# Editing an antibody Fv against Repressor

The target was Repressor: MFSQNLKYLREKKGMEQLDLAKALGRKSASSISEWEKGKYTPKMKTLNEISKLFNVNIDDLMTKDLSSDQNPETIAAHLDYSDLTEEEQKEVENFIDYIRNRRK

The starting antibody Fv was: VH: EVKLQESGGGLVQPGGSLKLSCATSGFTVSDYEMYWVRQTPEKRLEWVAYIMPLEGSTYYPDTVKGRFTISRDNAKNTLYLQMSRLKSEDTAMYYCARDRGLYGMDYWGQGTTVTVSS VL: DIVLTQSPSSLSASLGDTITITCHASQNVKQWLSWYQQKPGNIPKLLIYKASSLQTGVPSRFSGSGSGTGFTLTISSLQPEDIATYYCQQDWGRSSTFGGGTKLEIK

This is the structural model for those sequences.
Amino acid sequence: MFSQNLKYLREKKGMEQLDLAKALGRKSASSISEWEKGKYTPKMKTLNEISKLFNVNIDDLMTKDLSSDQNPETIAAHLDYSDLTEEEQKEVENFIDYIRNRRK
Amino acid sequence: EVKLQESGGGLVQPGGSLKLSCATSGFTVSDYEMYWVRQTPEKRLEWVAYIMPLEGSTYYPDTVKGRFTISRDNAKNTLYLQMSRLKSEDTAMYYCARDRGLYGMDYWGQGTTVTVSS
Amino acid sequence: DIVLTQSPSSLSASLGDTITITCHASQNVKQWLSWYQQKPGNIPKLLIYKASSLQTGVPSRFSGSGSGTGFTLTISSLQPEDIATYYCQQDWGRSSTFGGGTKLEIK
């Protein structure tokens, strides 16, 4: 997932590979090209820098398709319960959390 | 608590210069994409500069490129906008804003007014 | 650069109505469109990001949809506090541009 996400995030920012290399304090794009081809994964220090540069946590960067329009957690957060009291809304949120944790 | 506070606005003649400051607290300024966005008297919103996290690549629209410079002082946790060769169309309320990259501009300052008039 | 065209430029509606505001992008911006609310005398406030994701603390009567070049903000069950100007914003690529705004009045 990492190689696809890195390319997507770079393109979302309108960066060429050299622009991304410079943003990471590098002089050439060669490592960027190899990462995007999936030849190898950068070291943890570099993953932390990429995470900070794009404001995305490392787990998502490595495991989620960041080009996806939505994920199940985001959809569930948009359920309409505006007709509920504050206490009832809290109860619904706790129930959702319970169901999510029960499956794990 | 995240806070942003702009300062340095004022009245300037055409061709003049100003340097705006944005004091930030509650986060590290170099960890976020930071923007200057202006609101014209007609209430239009226009980005005028942003700086990327980390090494801090900077970007500008053609309307201000070469006249405006965004920068930051990480030790002071402060963002700057150096404006030069000001024109009447630069008259606006200037906001600094924190951008979460994929998740929009979640915190804005209160703004500082720049008026360019003879 | 990518141009965002909002429609309508202004709109008057009754309490309890459902209204829609559209934003058209001159180029494909994928899902990278946000909506902001600016109440009179206040600073802009993020409502929707990534076309349809609701910002924390925003009432669920606000919703966003669309992708590519066509986007819609929907406000259901209009409340008095919804009097504001609404802006779309895209950030695909190097530029970050805003729509011209839609001024909402409640009669």

All structures and effects on binding described here were computed predictions, not measurements.

## Candidate 1: L:S53D

The edit L:S53D placed a negative charge in CDR-L2, replacing a serine that had no consistent contact with the target. (H: and L: mark the antibody's heavy and light chains, target residues have no prefix, and each chain is numbered sequentially.)

Predicted binding was essentially unchanged, so the starting design remained the baseline, the best design so far. The aspartate found no regular partner either, although L:Q31 gained a hydrogen bond to the backbone of L66. This position probably contributed too little for its charge to matter.

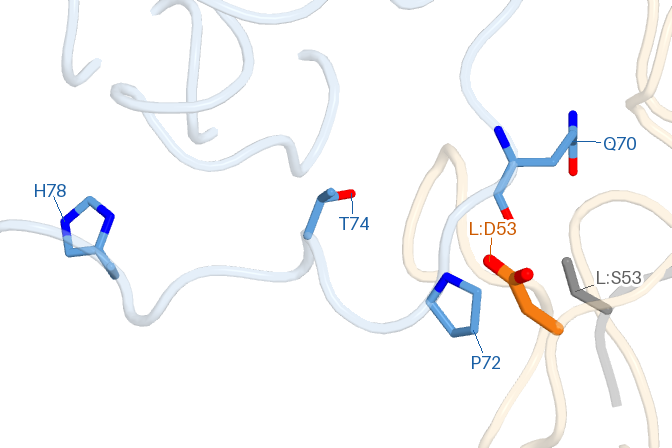
L:S53D is shown near target Q70, P72, T74 and H78, with the old side chain gray, the new one orange and target residues blue. The close-ups each come from a single predicted structure, whose polar contacts are dashed; the description keeps to bonds found in a majority of the models.

## Candidate 2: H:Y59T

In CDR-H2, H:Y59T exchanged a tyrosine that only grazed M15 for a small, branched threonine.

Predicted binding became far weaker, and the edit was dropped. No reliable model of the complex emerged. So slight a contact hardly explained the loss, though the ring may have supported neighboring antibody residues.

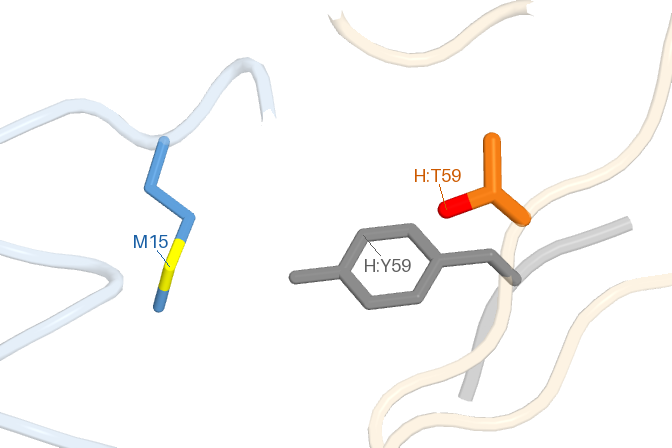
H:Y59T is shown beside target M15.

## Candidate 3: H:M52L

The methionine at H:52, in CDR-H2, lay against K13, M15 and L53. H:M52L made this side chain shorter and branched while keeping it hydrophobic.

The candidate was predicted to bind more strongly and became the baseline. Leucine retained only the contact with L53, while L:Q31 gained a hydrogen bond to the backbone of S68. Having fewer rotatable bonds than methionine, leucine may have covered L53 with less loss of freedom on binding.

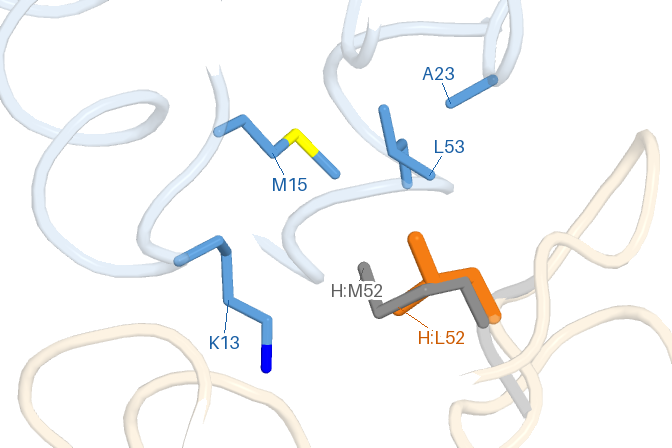
H:M52L is shown among target K13, M15, A23 and L53.

## Candidate 4: L:Y49R

L:Y49R introduced arginine into the light-chain framework, where the tyrosine had made no lasting contact with the target.

Weaker predicted binding left the baseline in place. The arginine formed a salt bridge with E73, but H:P53 lost its packing against K52, and L:Q31 its hydrogen bond to the S68 backbone. The new charge pair apparently did not repay the disturbance elsewhere.

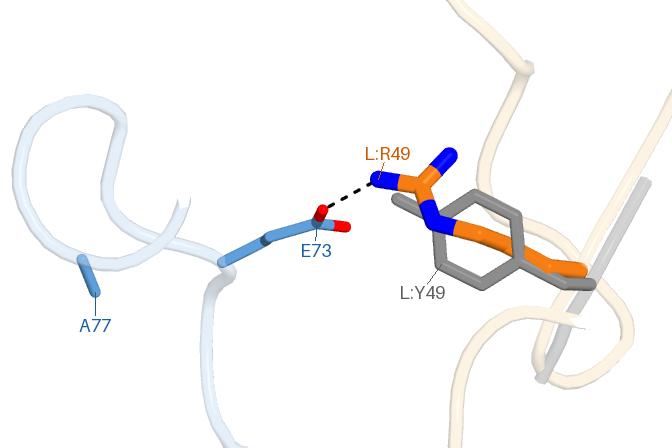
L:Y49R appears with target E73 and A77.

## Candidate 5: H:L102Y

H:L102 of CDR-H3 nestled against L9, K12 and V56. The edit H:L102Y offered that surface a larger, aromatic side chain.

Modelled binding was much weaker, so leucine stayed. The tyrosine still met L9 and V56 and reached L66, but it no longer rested on K12. Its long, flat ring probably fitted this spot less well than a compact leucine, which could lie against the lysine's hydrocarbon stem.

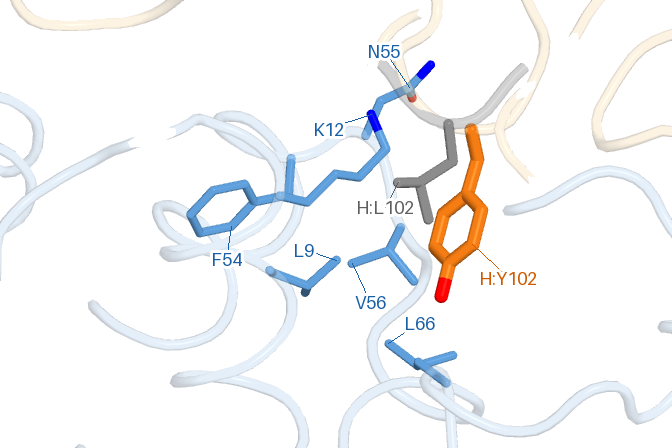
H:L102Y is shown among target L9, K12, V56 and L66.

## Candidate 6: L:Q31N

In CDR-L1, L:Q31 hydrogen-bonded to the backbone of S68 and leaned on D69. L:Q31N kept the amide group and shortened the side chain by one carbon.

This weakened predicted binding and was not carried forward. Asparagine only brushed Y8, S68 and D69, and H:L54 lost its contact with L53. Hydrogen bonds depend closely on distance, so glutamine's extra reach was probably needed.

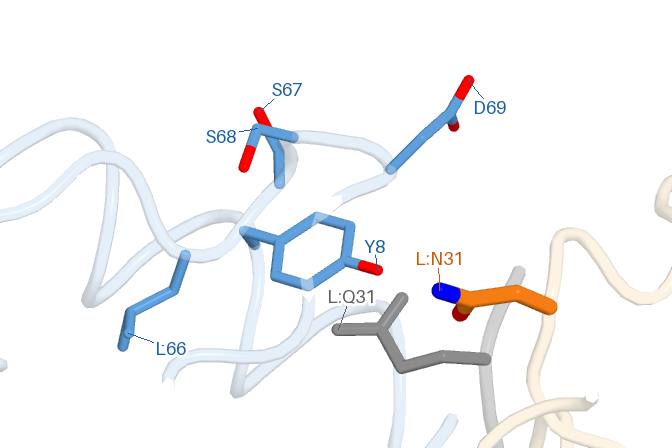
L:Q31N appears near target Y8, S67, S68 and D69.

## Candidate 7: H:L54Y

H:L54Y put tyrosine in place of a CDR-H2 leucine that rested on the helical residues E49, K52 and L53.

The prediction was for far weaker binding, and the baseline stood. The variant could not be placed on the target with confidence, leaving its contacts unknown. One possibility was that the ring was too bulky to sit against this helix.

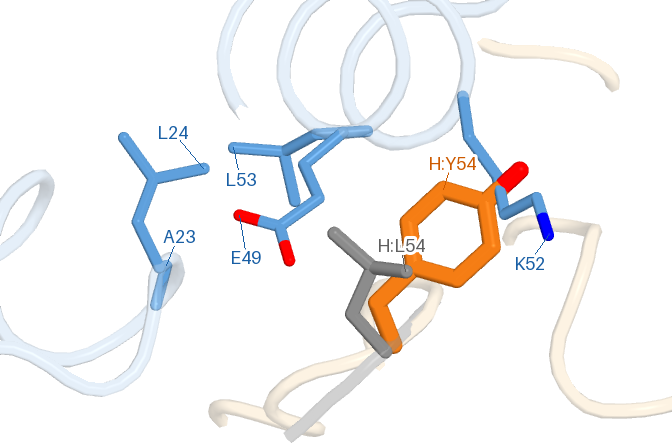
H:L54Y is laid onto the earlier design's pose, near target A23, L24, E49, K52 and L53.

## Candidate 8: L:T56H

The threonine at L:56, in CDR-L2, had no regular partner on the target. L:T56H replaced it with a larger, polar ring.

Predicted binding stayed about level, and the edit was set aside. Histidine made no persistent contact either, suggesting that this position lay outside the working interface.

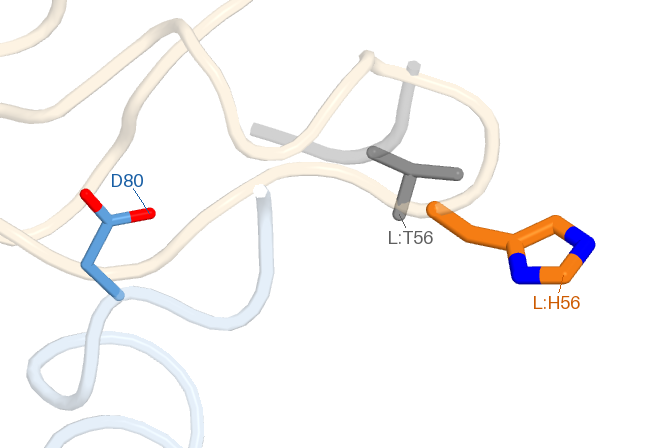
L:T56H is shown with target D80.

## Candidate 9: L:W92Y

L:W92 of CDR-L3 spread across Y8, E11 and K12. L:W92Y traded its double ring for a single ring with a hydroxyl.

Binding was predicted to be weaker, so tryptophan was retained. Tyrosine covered only K12. The backbone of H:G101 gained a hydrogen bond to K12, while L:Q31 lost its bond to the S68 backbone. Spanning neighboring turns of the target helix seemed to require tryptophan's broader face.

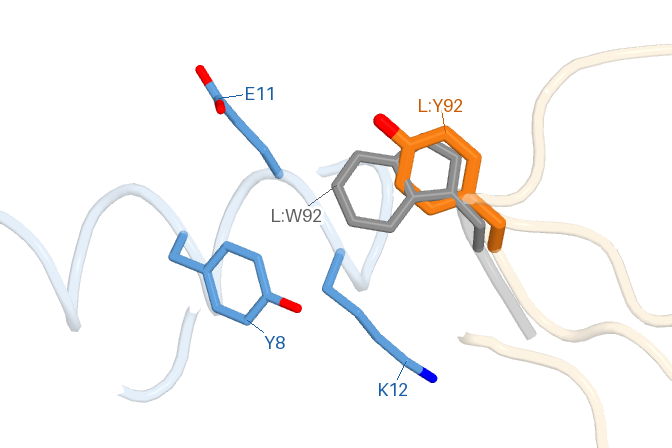
L:W92Y appears beside target Y8, E11 and K12.

## Candidate 10: H:E55R

H:E55R reversed a charge in CDR-H2, where the glutamate had lain against A23 and G25.

Predicted binding strengthened, and H:M52L+H:E55R became the baseline. The arginine settled against L24 and G25 and formed a salt bridge with E49. Pairing with this acidic residue, which glutamate could not do, was the likely benefit. It apparently outweighed a new close approach between two positive residues, L:K50 and target K64.

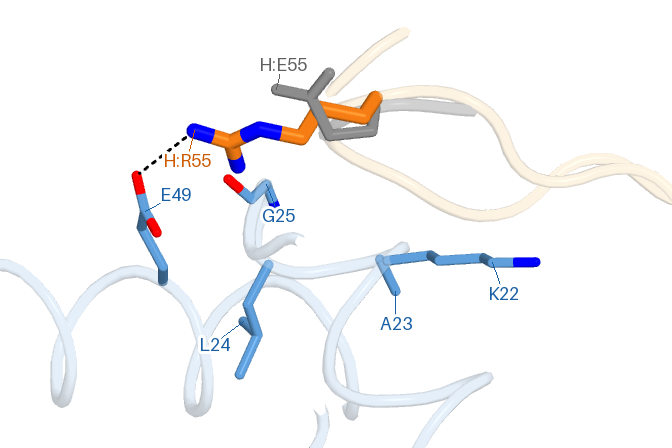
H:E55R is shown with target A23, L24, G25 and E49.

## Candidate 11: L:K30R

The lysine at L:30, in CDR-L1, made only glancing contact with Y8. L:K30R preserved the positive charge but spread it over a broader group.

There was no appreciable change in predicted binding, and the baseline was kept. Arginine likewise just skimmed Y8, so neither side chain seemed to contribute much.

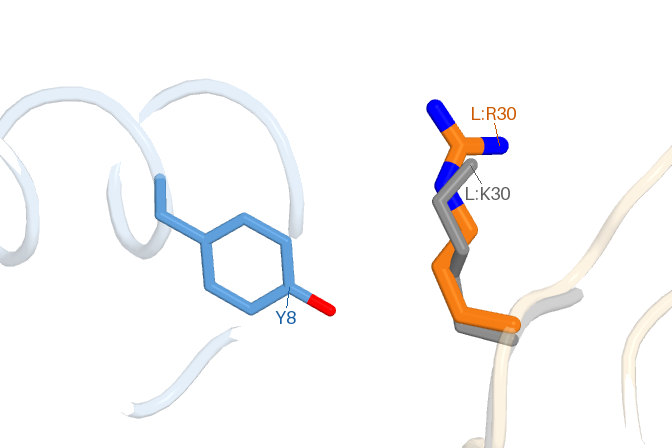
L:K30R appears next to target Y8.

## Candidate 12: L:G93D

The backbone of L:G93, in CDR-L3, hydrogen-bonded to the backbone of K12. L:G93D added an acidic side chain at this position.

The result was much weaker predicted binding, and glycine stayed. The aspartate scarcely reached K12, the backbone bond was gone, and neighboring L:W92 lost its contact with E11. Glycine probably allowed a close approach or a loop shape that aspartate could not, even with a charge complementary to the lysine's.

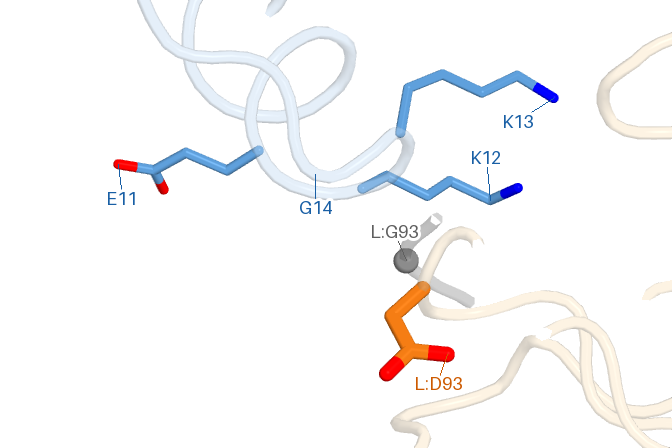
L:G93D is shown alongside target E11, K12, K13 and G14.

## Candidate 13: L:R94W

L:R94W replaced a flexible, charged CDR-L3 residue with a bulky aromatic one. In the baseline, the arginine touched K13 and G14 only lightly.

Predicted binding weakened sharply, and the edit was discarded. No dependable bound arrangement was found, and the baseline's light contacts did not explain why. In the starting model, however, this arginine had formed a salt bridge with D19 and a hydrogen bond to the G14 backbone, so it may have had a polar role that tryptophan could not fill.

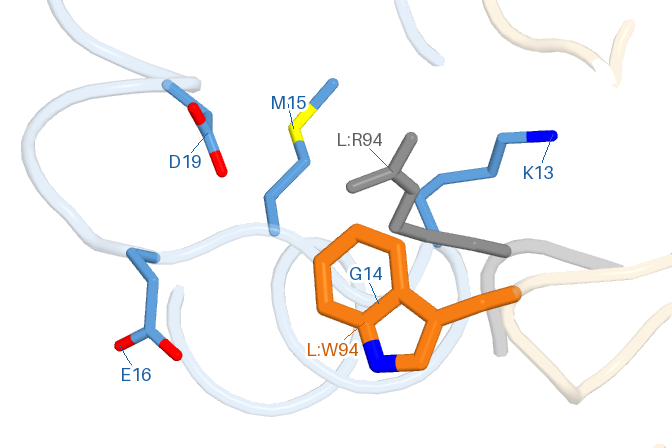
L:R94W is laid onto the earlier design's pose, near target K13, G14, M15 and D19.

## Candidate 14: H:Y35R

H:Y35 of CDR-H1 just grazed K13. The edit H:Y35R replaced its ring with a long, positively charged side chain.

Stronger predicted binding made H:Y35R+H:M52L+H:E55R the baseline. The arginine sat close to the similarly charged K13, which would normally be unfavorable and did not explain the gain. Elsewhere, H:Y50 came to rest against K13, and L:K50 was no longer close to K64. These indirect changes may have supplied the benefit.

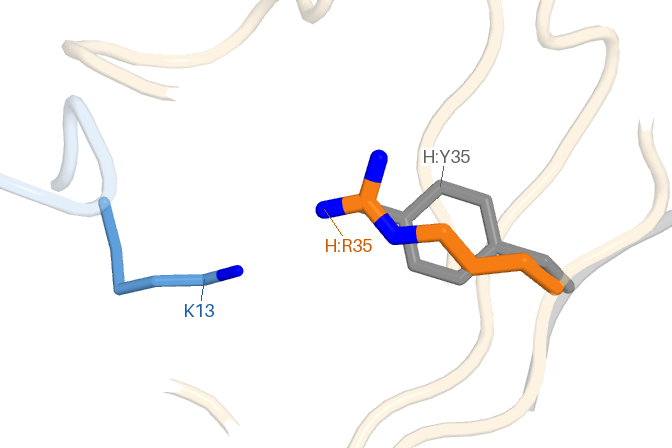
H:Y35R is shown beside target K13.

## Candidate 15: L:S53K

L:S53K introduced a positive charge into CDR-L2. In the current baseline, the serine there hydrogen-bonded to N71.

Binding was predicted to be much the same, so serine remained. Lysine gave up that bond and merely brushed Q70, while the H:G101 backbone gained a hydrogen bond to K12. Together with the earlier aspartate, this suggested a peripheral position that tolerated either charge.

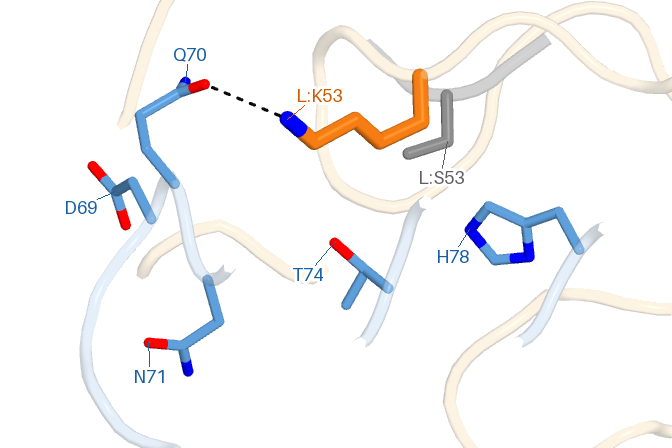
L:S53K appears among target D69, Q70, N71 and T74.

## Candidate 16: H:E33I

In CDR-H1, H:E33 formed a salt bridge with K13. H:E33I substituted a branched, hydrophobic side chain.

Modelled binding came out weaker, and glutamate was kept. Isoleucine made only marginal contact with K13, which paired with L:D91 instead. H:L54 also gained packing against L53, and L:R94 against G14. These additions apparently could not replace the original salt bridge, and removing the acid may also have left the charge of H:R35 less well balanced.

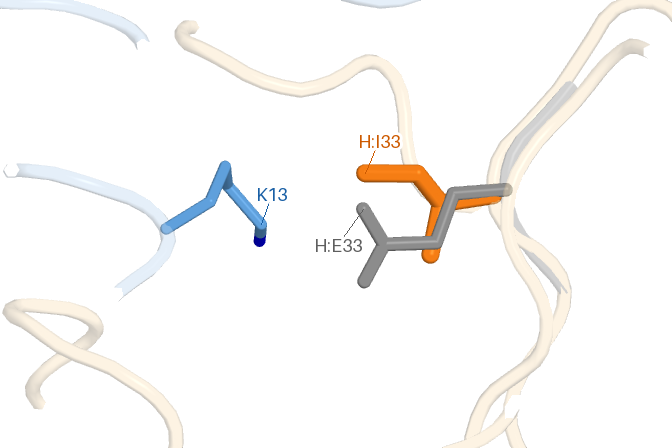
H:E33I is shown near target K13, with the old binder laid onto the new pose.

## Candidate 17: H:P53Y

H:P53 of CDR-H2 sat against K52 and L53. H:P53Y exchanged its small, backbone-constraining ring for a large aromatic side chain.

Far weaker binding was predicted, and the baseline held. Tyrosine touched the same target residues, but H:L54 lost K52 and gained L24, while H:Y50 lost its contact with K13. Proline had probably kept the loop in a shape that positioned these neighbors.

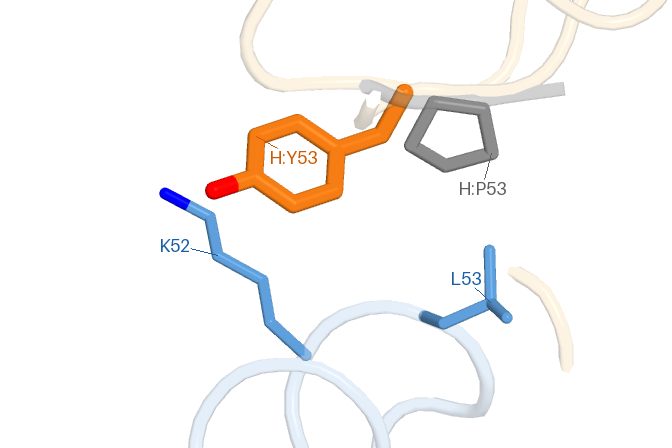
H:P53Y appears with target K52 and L53.

## H:Y35R+H:M52L+H:E55R

The best design overall carried H:Y35R+H:M52L+H:E55R. Its interface was modelled with confidence, and its predicted binding was far stronger than that of the starting Fv.

Its sequence was: VH: EVKLQESGGGLVQPGGSLKLSCATSGFTVSDYEMRWVRQTPEKRLEWVAYILPLRGSTYYPDTVKGRFTISRDNAKNTLYLQMSRLKSEDTAMYYCARDRGLYGMDYWGQGTTVTVSS VL: DIVLTQSPSSLSASLGDTITITCHASQNVKQWLSWYQQKPGNIPKLLIYKASSLQTGVPSRFSGSGSGTGFTLTISSLQPEDIATYYCQQDWGRSSTFGGGTKLEIK

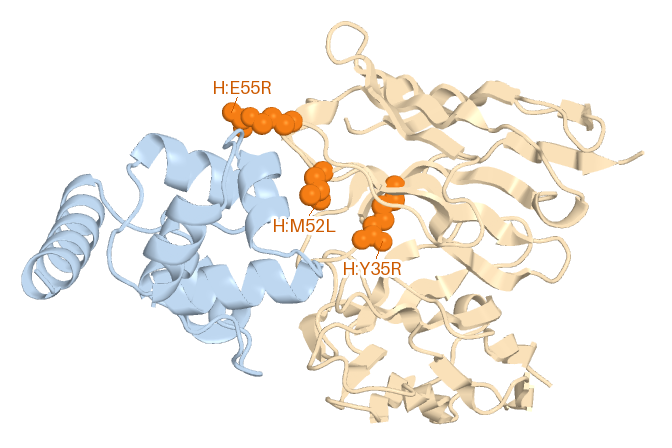
The whole final complex is shown with the target pale blue, the binder pale orange and the side chains of H:Y35R+H:M52L+H:E55R as orange spheres.

## What the predictions favored

Around target Y8 to K13, the predictions favored a broad aromatic face at L:W92, a compact aliphatic side chain at H:L102, glycine at L:93 and an acid at H:33 to pair with K13. Glutamine at L:31 had the length to reach both Y8 and the S68 backbone, and L:R94 engaged G14 and D19. L:W32 and L:D91 also held K12, though neither was edited. Arginine was preferred to tyrosine at H:35, for reasons that remained unclear.

Along target E49 to L53, they favored compact hydrophobic residues in CDR-H2, namely H:L52, H:P53 and H:L54, followed by a long, positive H:R55 that reached E49.

The edits tried at L:30, L:53 and L:56 made little difference. The predictions argued against tyrosine at H:53, H:54 or H:102, smaller side chains at L:31 or L:92, a hydrophobic replacement for H:E33, aspartate at L:93 and tryptophan at L:94. They also favored keeping H:Y59 and L:Y49, whose scant contact with the target did not make them safe to replace.